# Shaping a nanobody against a Novosphingobium cupin

The target is a cupin domain-containing protein from an unclassified Novosphingobium.

Target sequence: MFEALGGDVLKVPVTGSAVLRGGGDWRPSDTPGFWVKPLVEDADAGVRTWLMKSDPGANSALHSHGEIEQIYVLEGQFSDAEASYGPGDFIVRAPGAPHLTTCEAGSLSLVIYSPDARSRA

Starting nanobody, numbered sequentially along the chain: QVQLQESGGGLVQAGGSLRLSCTASGRTYSIARMGWFRQAPGKEREFVATVMVLFGLPDYADSVKGRFTISRDNAKNTVYLQMNSLKPEDTAVYYCAASESLFARRKEDYYYWGQGTQVTVSS

This is the structural model for those sequences.
């Protein structure tokens, strides 16, 4: 049984598999009401995976980034300019797409950021 | 479309402190990371610290961990570098940098740069 003391985030292993057992701390983001729990942080491998939690009423500023963003909603609800999303919904955002997020009811999501391989060509 | 302006550099004795500021203007919603690099005479520009604009989670060069703190004021589009316990080897021009990539690690990943501010630490 693997037991993670100290709450380290994973890198993509060179061989085999790695596991991060439950636990670890939610860390506040610089956007009030949004919290992150990093699961994988490996820029060299092109992987950043977080759990993201929003408090009820949290809002983000308009923003964009160059990575593909994939979001699987686990609990609650959040909205953008296009729609509201709830548990089981899966969202893919294009690189560079401006967006902002509102979270009237609060939410929990799995979020994956990946480089856009097409822009590296 | 993004402009960066540093301030806060100067002359300080070893063991002292300085706080650098960098304010972004223009198309600021496209900035995913802001950070600081530095360049001493005759050396390559080196990474100092970086933070994600919306998410935080600062990252530091080993040589400054425990002494420098990067932080951000979202309302002012400003990033700060609090530099404590300064050493003569910290003497350099400090550059604010910004990237549209959350994965930006190396100086080549940063697309926007300030003009730099001189920090001089005397013994």
């Amino acid at each position: 049984m693997f037991e993670a003391l100290g709450g380290d985030v994973l890198k993509v292993p060179v061989t085999g598999s790695a596991v991060l057992r439950g636990g670890g701390d939610w860390r506040p983001s610089d956007t009030p009401g949004f919290w992150v729990k990093p699961l994988v942080e490996d820029a060299d491998a092109g992987v950043r995976t977080w759990l993201m939690k929003s408090d009820p009423g949290a809002n983000s500023a308009l923003h964009s980034h160059g990575e593909i963003e994939q979001i699987y909603v686990l609990e609650g609800q959040f909205s953008d300019a296009e729609a509201s999303y709830g548990p089981g919904d899966f969202i893919v955002r294009a690189p560079g797409a401006p967006h902002l997020t509102t979270c009237e009811a609060g939410s929990l999501s799995l979020v994956i950021y990946s480089p856009d391989a097409r822009s590296r060509a | 479309q993004v402009q960066l302006q540093e301030s806060g550099g100067g002359l300080v004795q070893a063991g002292g402190s300085l706080r650098l500021s960098c304010t972004a203007s223009g198309r600021t919603y496209s900035i995913a990371r802001m950070g600081w690099f530095r360049q001493a005479p005759g050396k390559e520009r080196e990474f100092v610290a970086t933070v994600m604009v919306l998410f935080g989670l600062p990252d530091y060069a080993d040589s400054v961990k425990g002494r420098f703190t990067i932080s951000r004021d979202n309302a002012k589009n400003t990033v700060y570098l609090q530099m404590n316990s300064l050493k003569p080897e910290d003497t350099a021009v400090y550059y604010c940098a910004a990237s549209e990539s959350l994965f930006a690690r190396r100086k080549e990943d940063y697309y926007y740069w300030g003009q730099g501010t001189q920090v001089t630490v005397s013994s």

All structures and binding effects described here are computer predictions, not measurements.

## CDR1 and CDR2

Does F55I make the nanobody bind more tightly or more loosely than the starting design, our first incumbent? More loosely, by prediction. In CDR2, F55 rests against the target's strand residues W50, M52 and Y113, whereas the variant cannot be placed with confidence. Isoleucine may be too small to cover this hydrophobic patch with the loop as it stands.

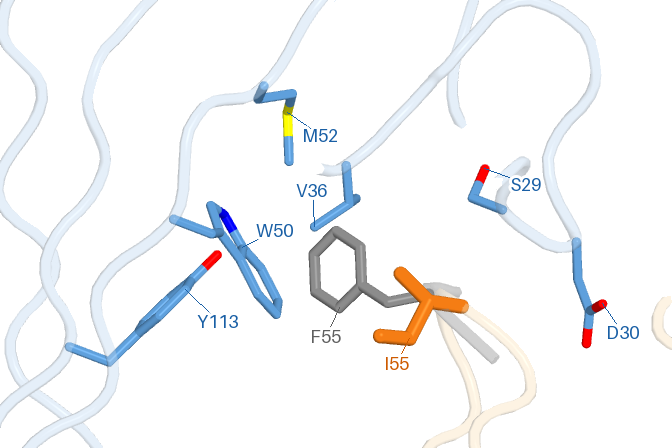
F55I near target W50, M52 and Y113, with the old side chain in gray, the new one in orange and target residues in blue. In every panel, a dashed line is a polar contact in that particular model; some don't hold up in repeat predictions, and the text doesn't count them.

True or false: the L54F variant and the incumbent bind about equally? True, they are predicted to be about equal, so L54 stays. Both residues make backbone hydrogen bonds with target D30 and T31 and lie against target H63. The ring fits but finds no new partner.

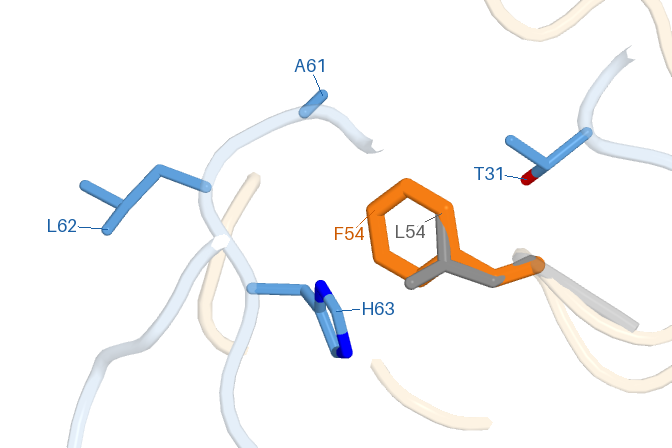
L54F beside target T31, L62 and H63.

In which direction does Y29N push binding? Downward, in the prediction. Y29 of CDR1 lies across target L62, H63, S64 and P98, and its backbone hydrogen-bonds to that of S64. The variant has no reliable pose, but a small, polar asparagine probably cannot replace the ring's broad surface.

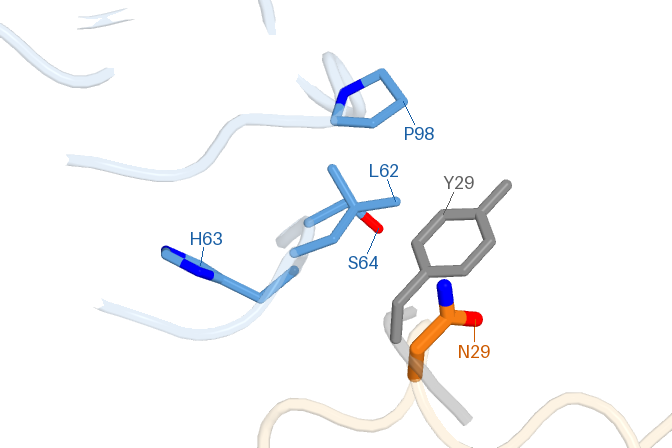
Y29N with target L62, H63, S64 and P98.

Would A32L leave binding unaffected? No, predicted binding drops. The binder's A32 only grazes target S64 and H65, and no clear arrangement emerges with leucine. The gap beside this target loop may be too narrow for a larger side chain.

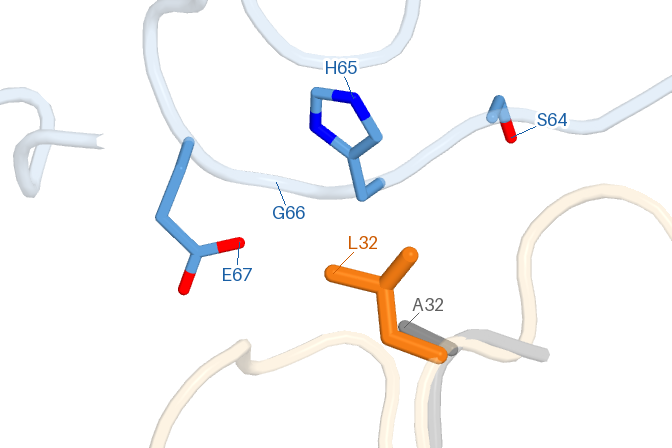
A32L laid onto the earlier design's pose, beside target S64, H65, G66 and E67.

What does Y29I mean for binding? Reduced predicted binding. This mutation also removes the ring that covers target L62, H63, S64 and P98, and leaves the pose uncertain. Since a polar and an aliphatic replacement both lose, tyrosine's size and flat shape seem to matter beyond hydrophobicity alone.

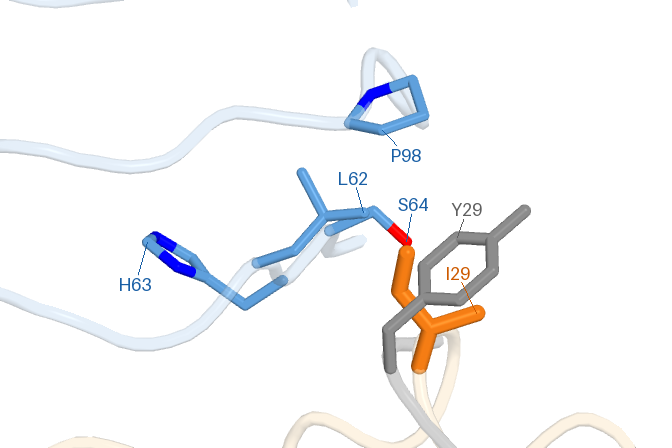
Y29I with target L62, H63, S64 and P98.

## The edge of CDR3

Does the R105S variant hold the target more tightly or more loosely than the incumbent? More loosely, as modelled. The binder's R105 has no consistent target contact, and the variant has no dependable pose, so the contacts do not explain this result.

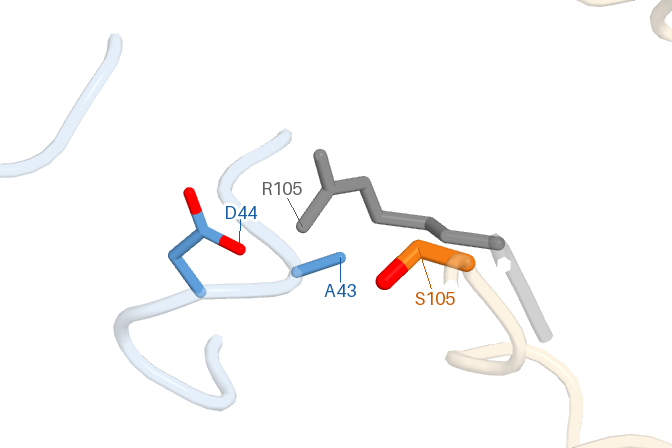
R105S near target A43 and D44.

## Around target W50, H63 and S64

True or false: the L57V variant binds about as well as the incumbent? False; it is predicted to bind worse. L57 of CDR2 nestles against target R27, V36 and W50. Valine is also hydrophobic but one carbon shorter, and may not reach them, though its placement is too uncertain to tell.

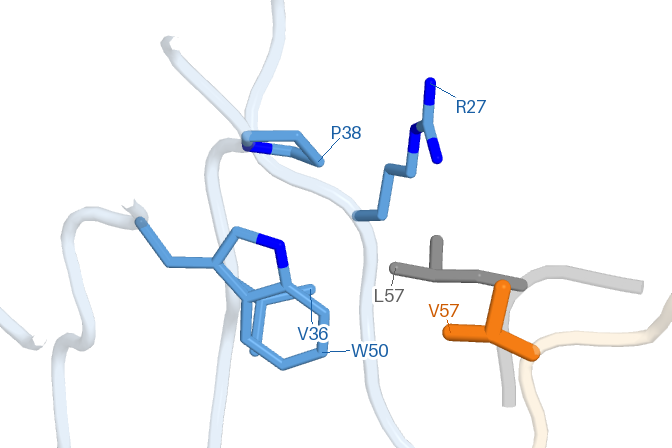
L57V among target R27, V36, P38 and W50.

Which way does L54W move binding? Upward, by prediction, and the variant becomes the incumbent. Tryptophan keeps the backbone hydrogen bonds with target D30 and T31 and the contact with H63, and also reaches target S64. Because phenylalanine made little difference here, the gain plausibly comes from the larger indole's reach more than from aromatic character alone.

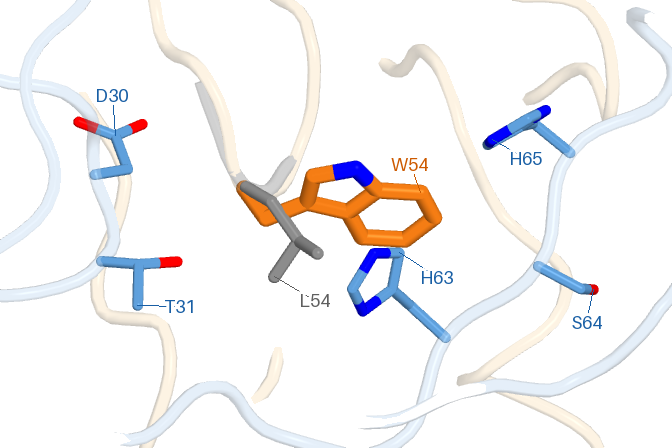
L54W with target D30, T31, H63 and S64.

Would S30Q leave binding unchanged? Yes, predicted binding is essentially the same, and the mutation is not kept. Serine and glutamine at this CDR1 position both merely brush target S64. The neighbouring binder residue Y29 stops packing against S64, at no evident cost.

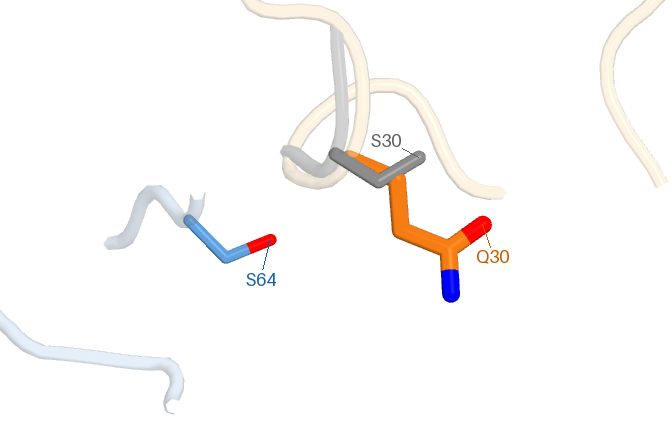
S30Q next to target S64.

## CDR3 beside target E67

What is the consequence of L102K for binding? Greatly reduced predicted binding. The binder's L102 sits against target H65, E67 and Y113, while its backbone hydrogen-bonds to target R48 and E67. Lysine might seem a natural partner for E67, yet it yields no convincing pose. Burying a charge probably costs more than any pairing returns.

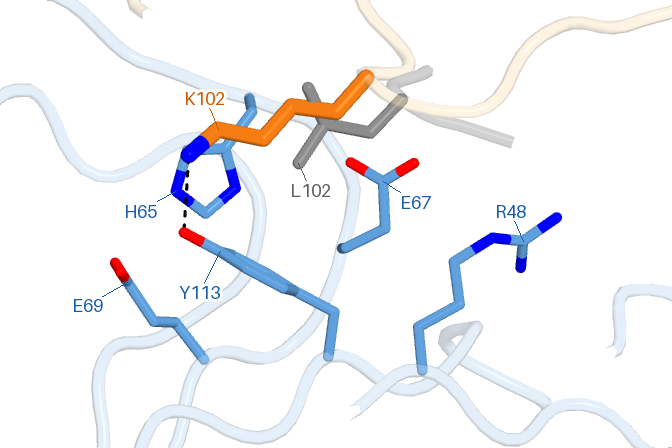
L102K among target R48, H65, E67, E69 and Y113.

Does L102E tighten or loosen binding relative to the incumbent? It is predicted to loosen it sharply. Glutamate could in principle pair with target R48, but it would also lie near the acidic E67, and the complex is poorly defined. With both charges losing heavily, leucine's nonpolar fit against target H65 and Y113 appears to be what counts.

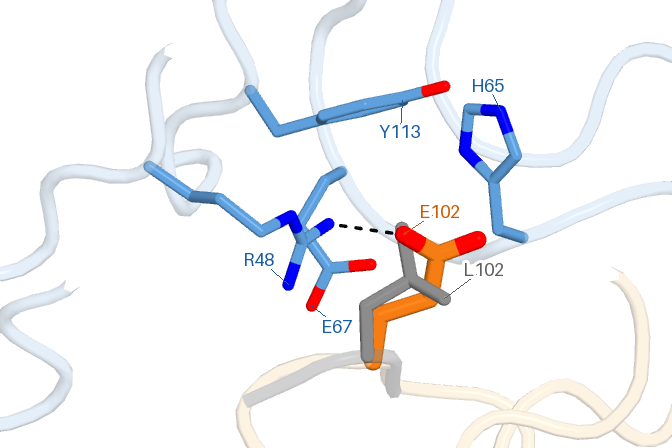
L102E among target R48, H65, E67 and Y113.

## CDR2 over the target's strands

True or false: with W54 in place, the F55I variant and the incumbent bind about equally? False; the variant is predicted to bind better and is carried forward. Where F55 touched target W50, M52 and Y113, I55 touches S29 and W50, and it takes over from W54 the backbone-to-backbone hydrogen bonds with target D30 and T31. W54 gains contact with target F34 and M52, the binder's own M52 meets target R48, and binder Y29 loses its packing on target H63.

The same mutation lost in the first round, and the only difference is L54W. A likely reading is that the loop shifts so that tryptophan covers part of the patch that phenylalanine vacates, which leucine could not do as well.

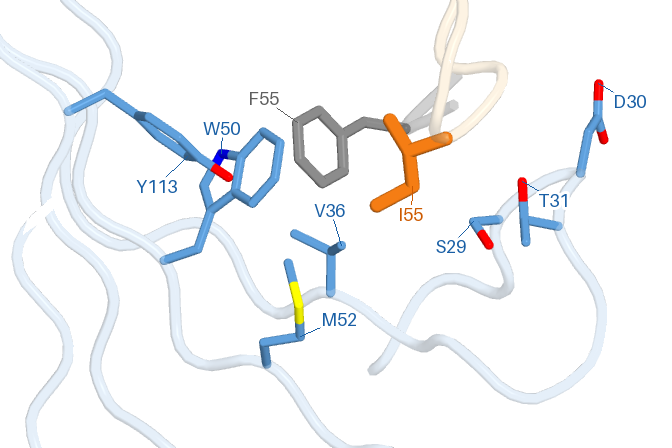
F55I with target S29, D30, T31, W50, M52 and Y113.

## Along the target loop from S64 to G66

In which direction does E100S send binding? Steeply downward, in the prediction. E100 of CDR3 forms a backbone-to-backbone hydrogen bond with target G66, and the variant has no trustworthy pose. Serine could make the same bond, so the contact alone does not explain the loss; glutamate may help hold CDR3 in shape.

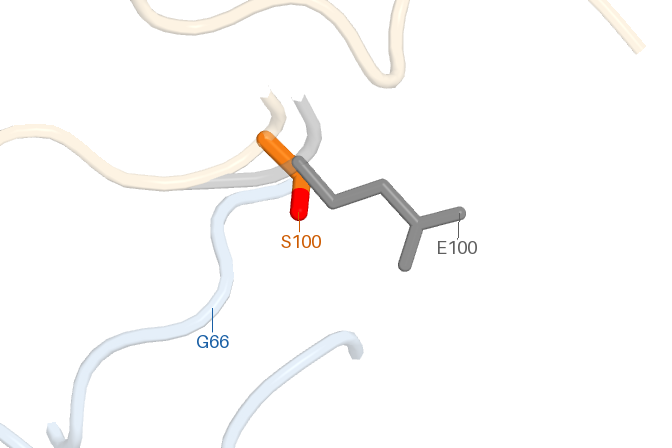
E100S beside target G66.

Is binding indifferent to S30L? No, computed binding falls a long way. The binder's S30 makes only glancing contact with target S64, and the leucine variant cannot be confidently positioned. Glutamine was tolerated in an earlier incumbent, so size alone is a poor explanation. This spot may prefer a polar residue, or F55I may have changed what fits.

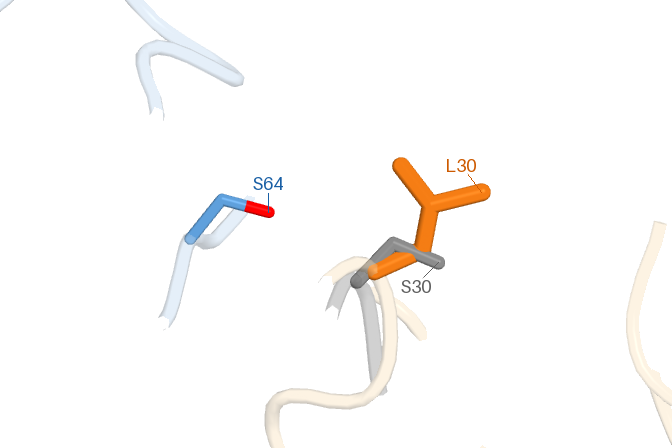
S30L next to target S64.

## CDR2 near target R27 and D30

How would you sum up the effect of P58F? Enhanced predicted binding, giving a new incumbent. The binder's P58 had no stable contact, whereas F58 leans on target D30 and makes a backbone hydrogen bond to target R27. Elsewhere, binder I55 gains contact with target F34, binder G56 pairs its backbone with that of D30, and framework R72 forms a salt bridge with D30. Replacing proline frees the backbone and restores its NH group, so the gain may owe as much to a resettled loop as to the ring.

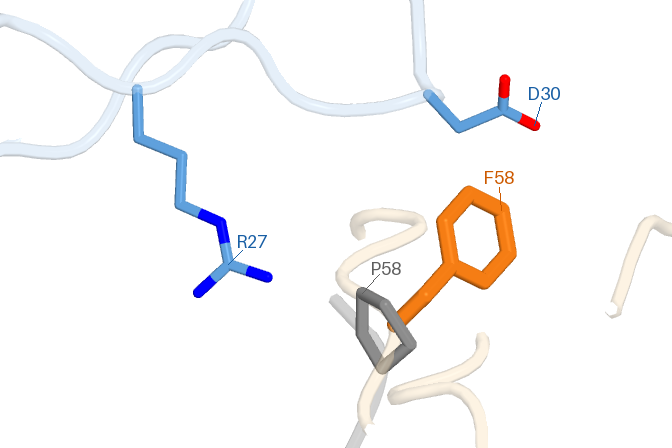
P58F with target R27 and D30.

## CDR1 and CDR3 around target H65 and E67

Does A32L make this incumbent bind more tightly or more loosely? Far more loosely, according to the prediction. The binder's A32 now sits directly against target H65, and leucine again gives no reliable pose. A snugger fit around alanine could explain why the penalty is larger than before.

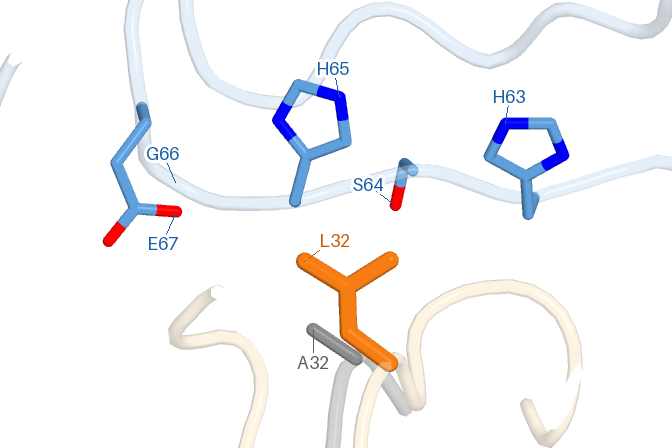
A32L laid onto the earlier design's pose, beside target H63 through E67.

True or false: the F103N variant and the incumbent bind about equally? False; the variant is predicted to bind better and is kept. F103 of CDR3 spreads over target A43, G46, V47, R48, E67, Y113 and P115. Asparagine trades that packing for hydrogen bonds to R48 and the backbone of G46, while keeping the backbone bond to E67. Binder L102 loses its backbone bond to R48. This partly polar site seems to reward a well-placed amide more than a large ring.

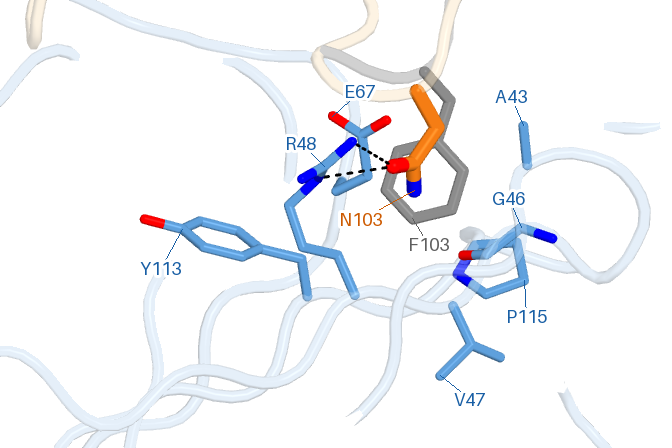
F103N among target A43, G46, V47, R48, E67, Y113 and P115.

## The whole interface

The best design carries L54W+F55I+P58F+F103N. It is predicted to bind far better than the starting nanobody, though confidence in its modelled interface is only moderate.

Final sequence: QVQLQESGGGLVQAGGSLRLSCTASGRTYSIARMGWFRQAPGKEREFVATVMVWIGLFDYADSVKGRFTISRDNAKNTVYLQMNSLKPEDTAVYYCAASESLNARRKEDYYYWGQGTQVTVSS

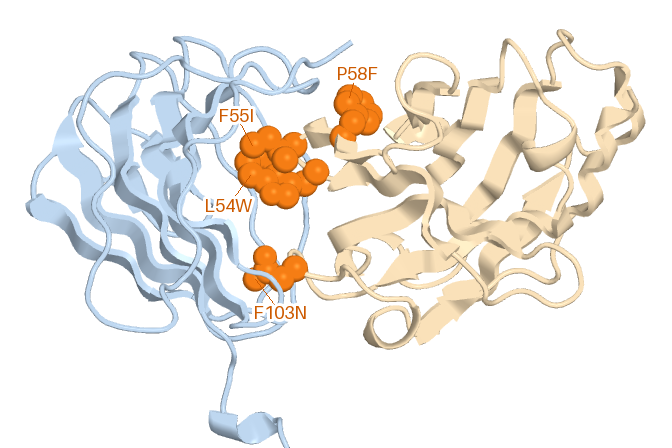
The final complex, with the target in pale blue, the binder in pale orange and the side chains that differ from the start as orange spheres.

## What this target wants

In CDR2, the predictions favor hydrophobic cover for target F34, W50 and M52, alongside backbone hydrogen bonds to target D30 and T31. That means tryptophan at binder position 54, isoleucine at 55 only alongside that tryptophan, leucine over valine at 57, and phenylalanine over proline at 58. Framework R72 adds a salt bridge to target D30.

In CDR1, they favor tyrosine at 29 across target L62, H63, S64 and P98, a small alanine at 32, and probably a polar residue at 30. In CDR3, they favor nonpolar leucine at 102 beside a hydrogen-bonding asparagine at 103. Binder E100 and R105 are also worth keeping, and in the final model R105 forms a salt bridge with target D44.

The predictions argue most strongly against a charge at binder position 102, leucine at 30 or 32, and serine at 100. They also caution against dismissing a mutation for good, since a change next door can reverse its effect.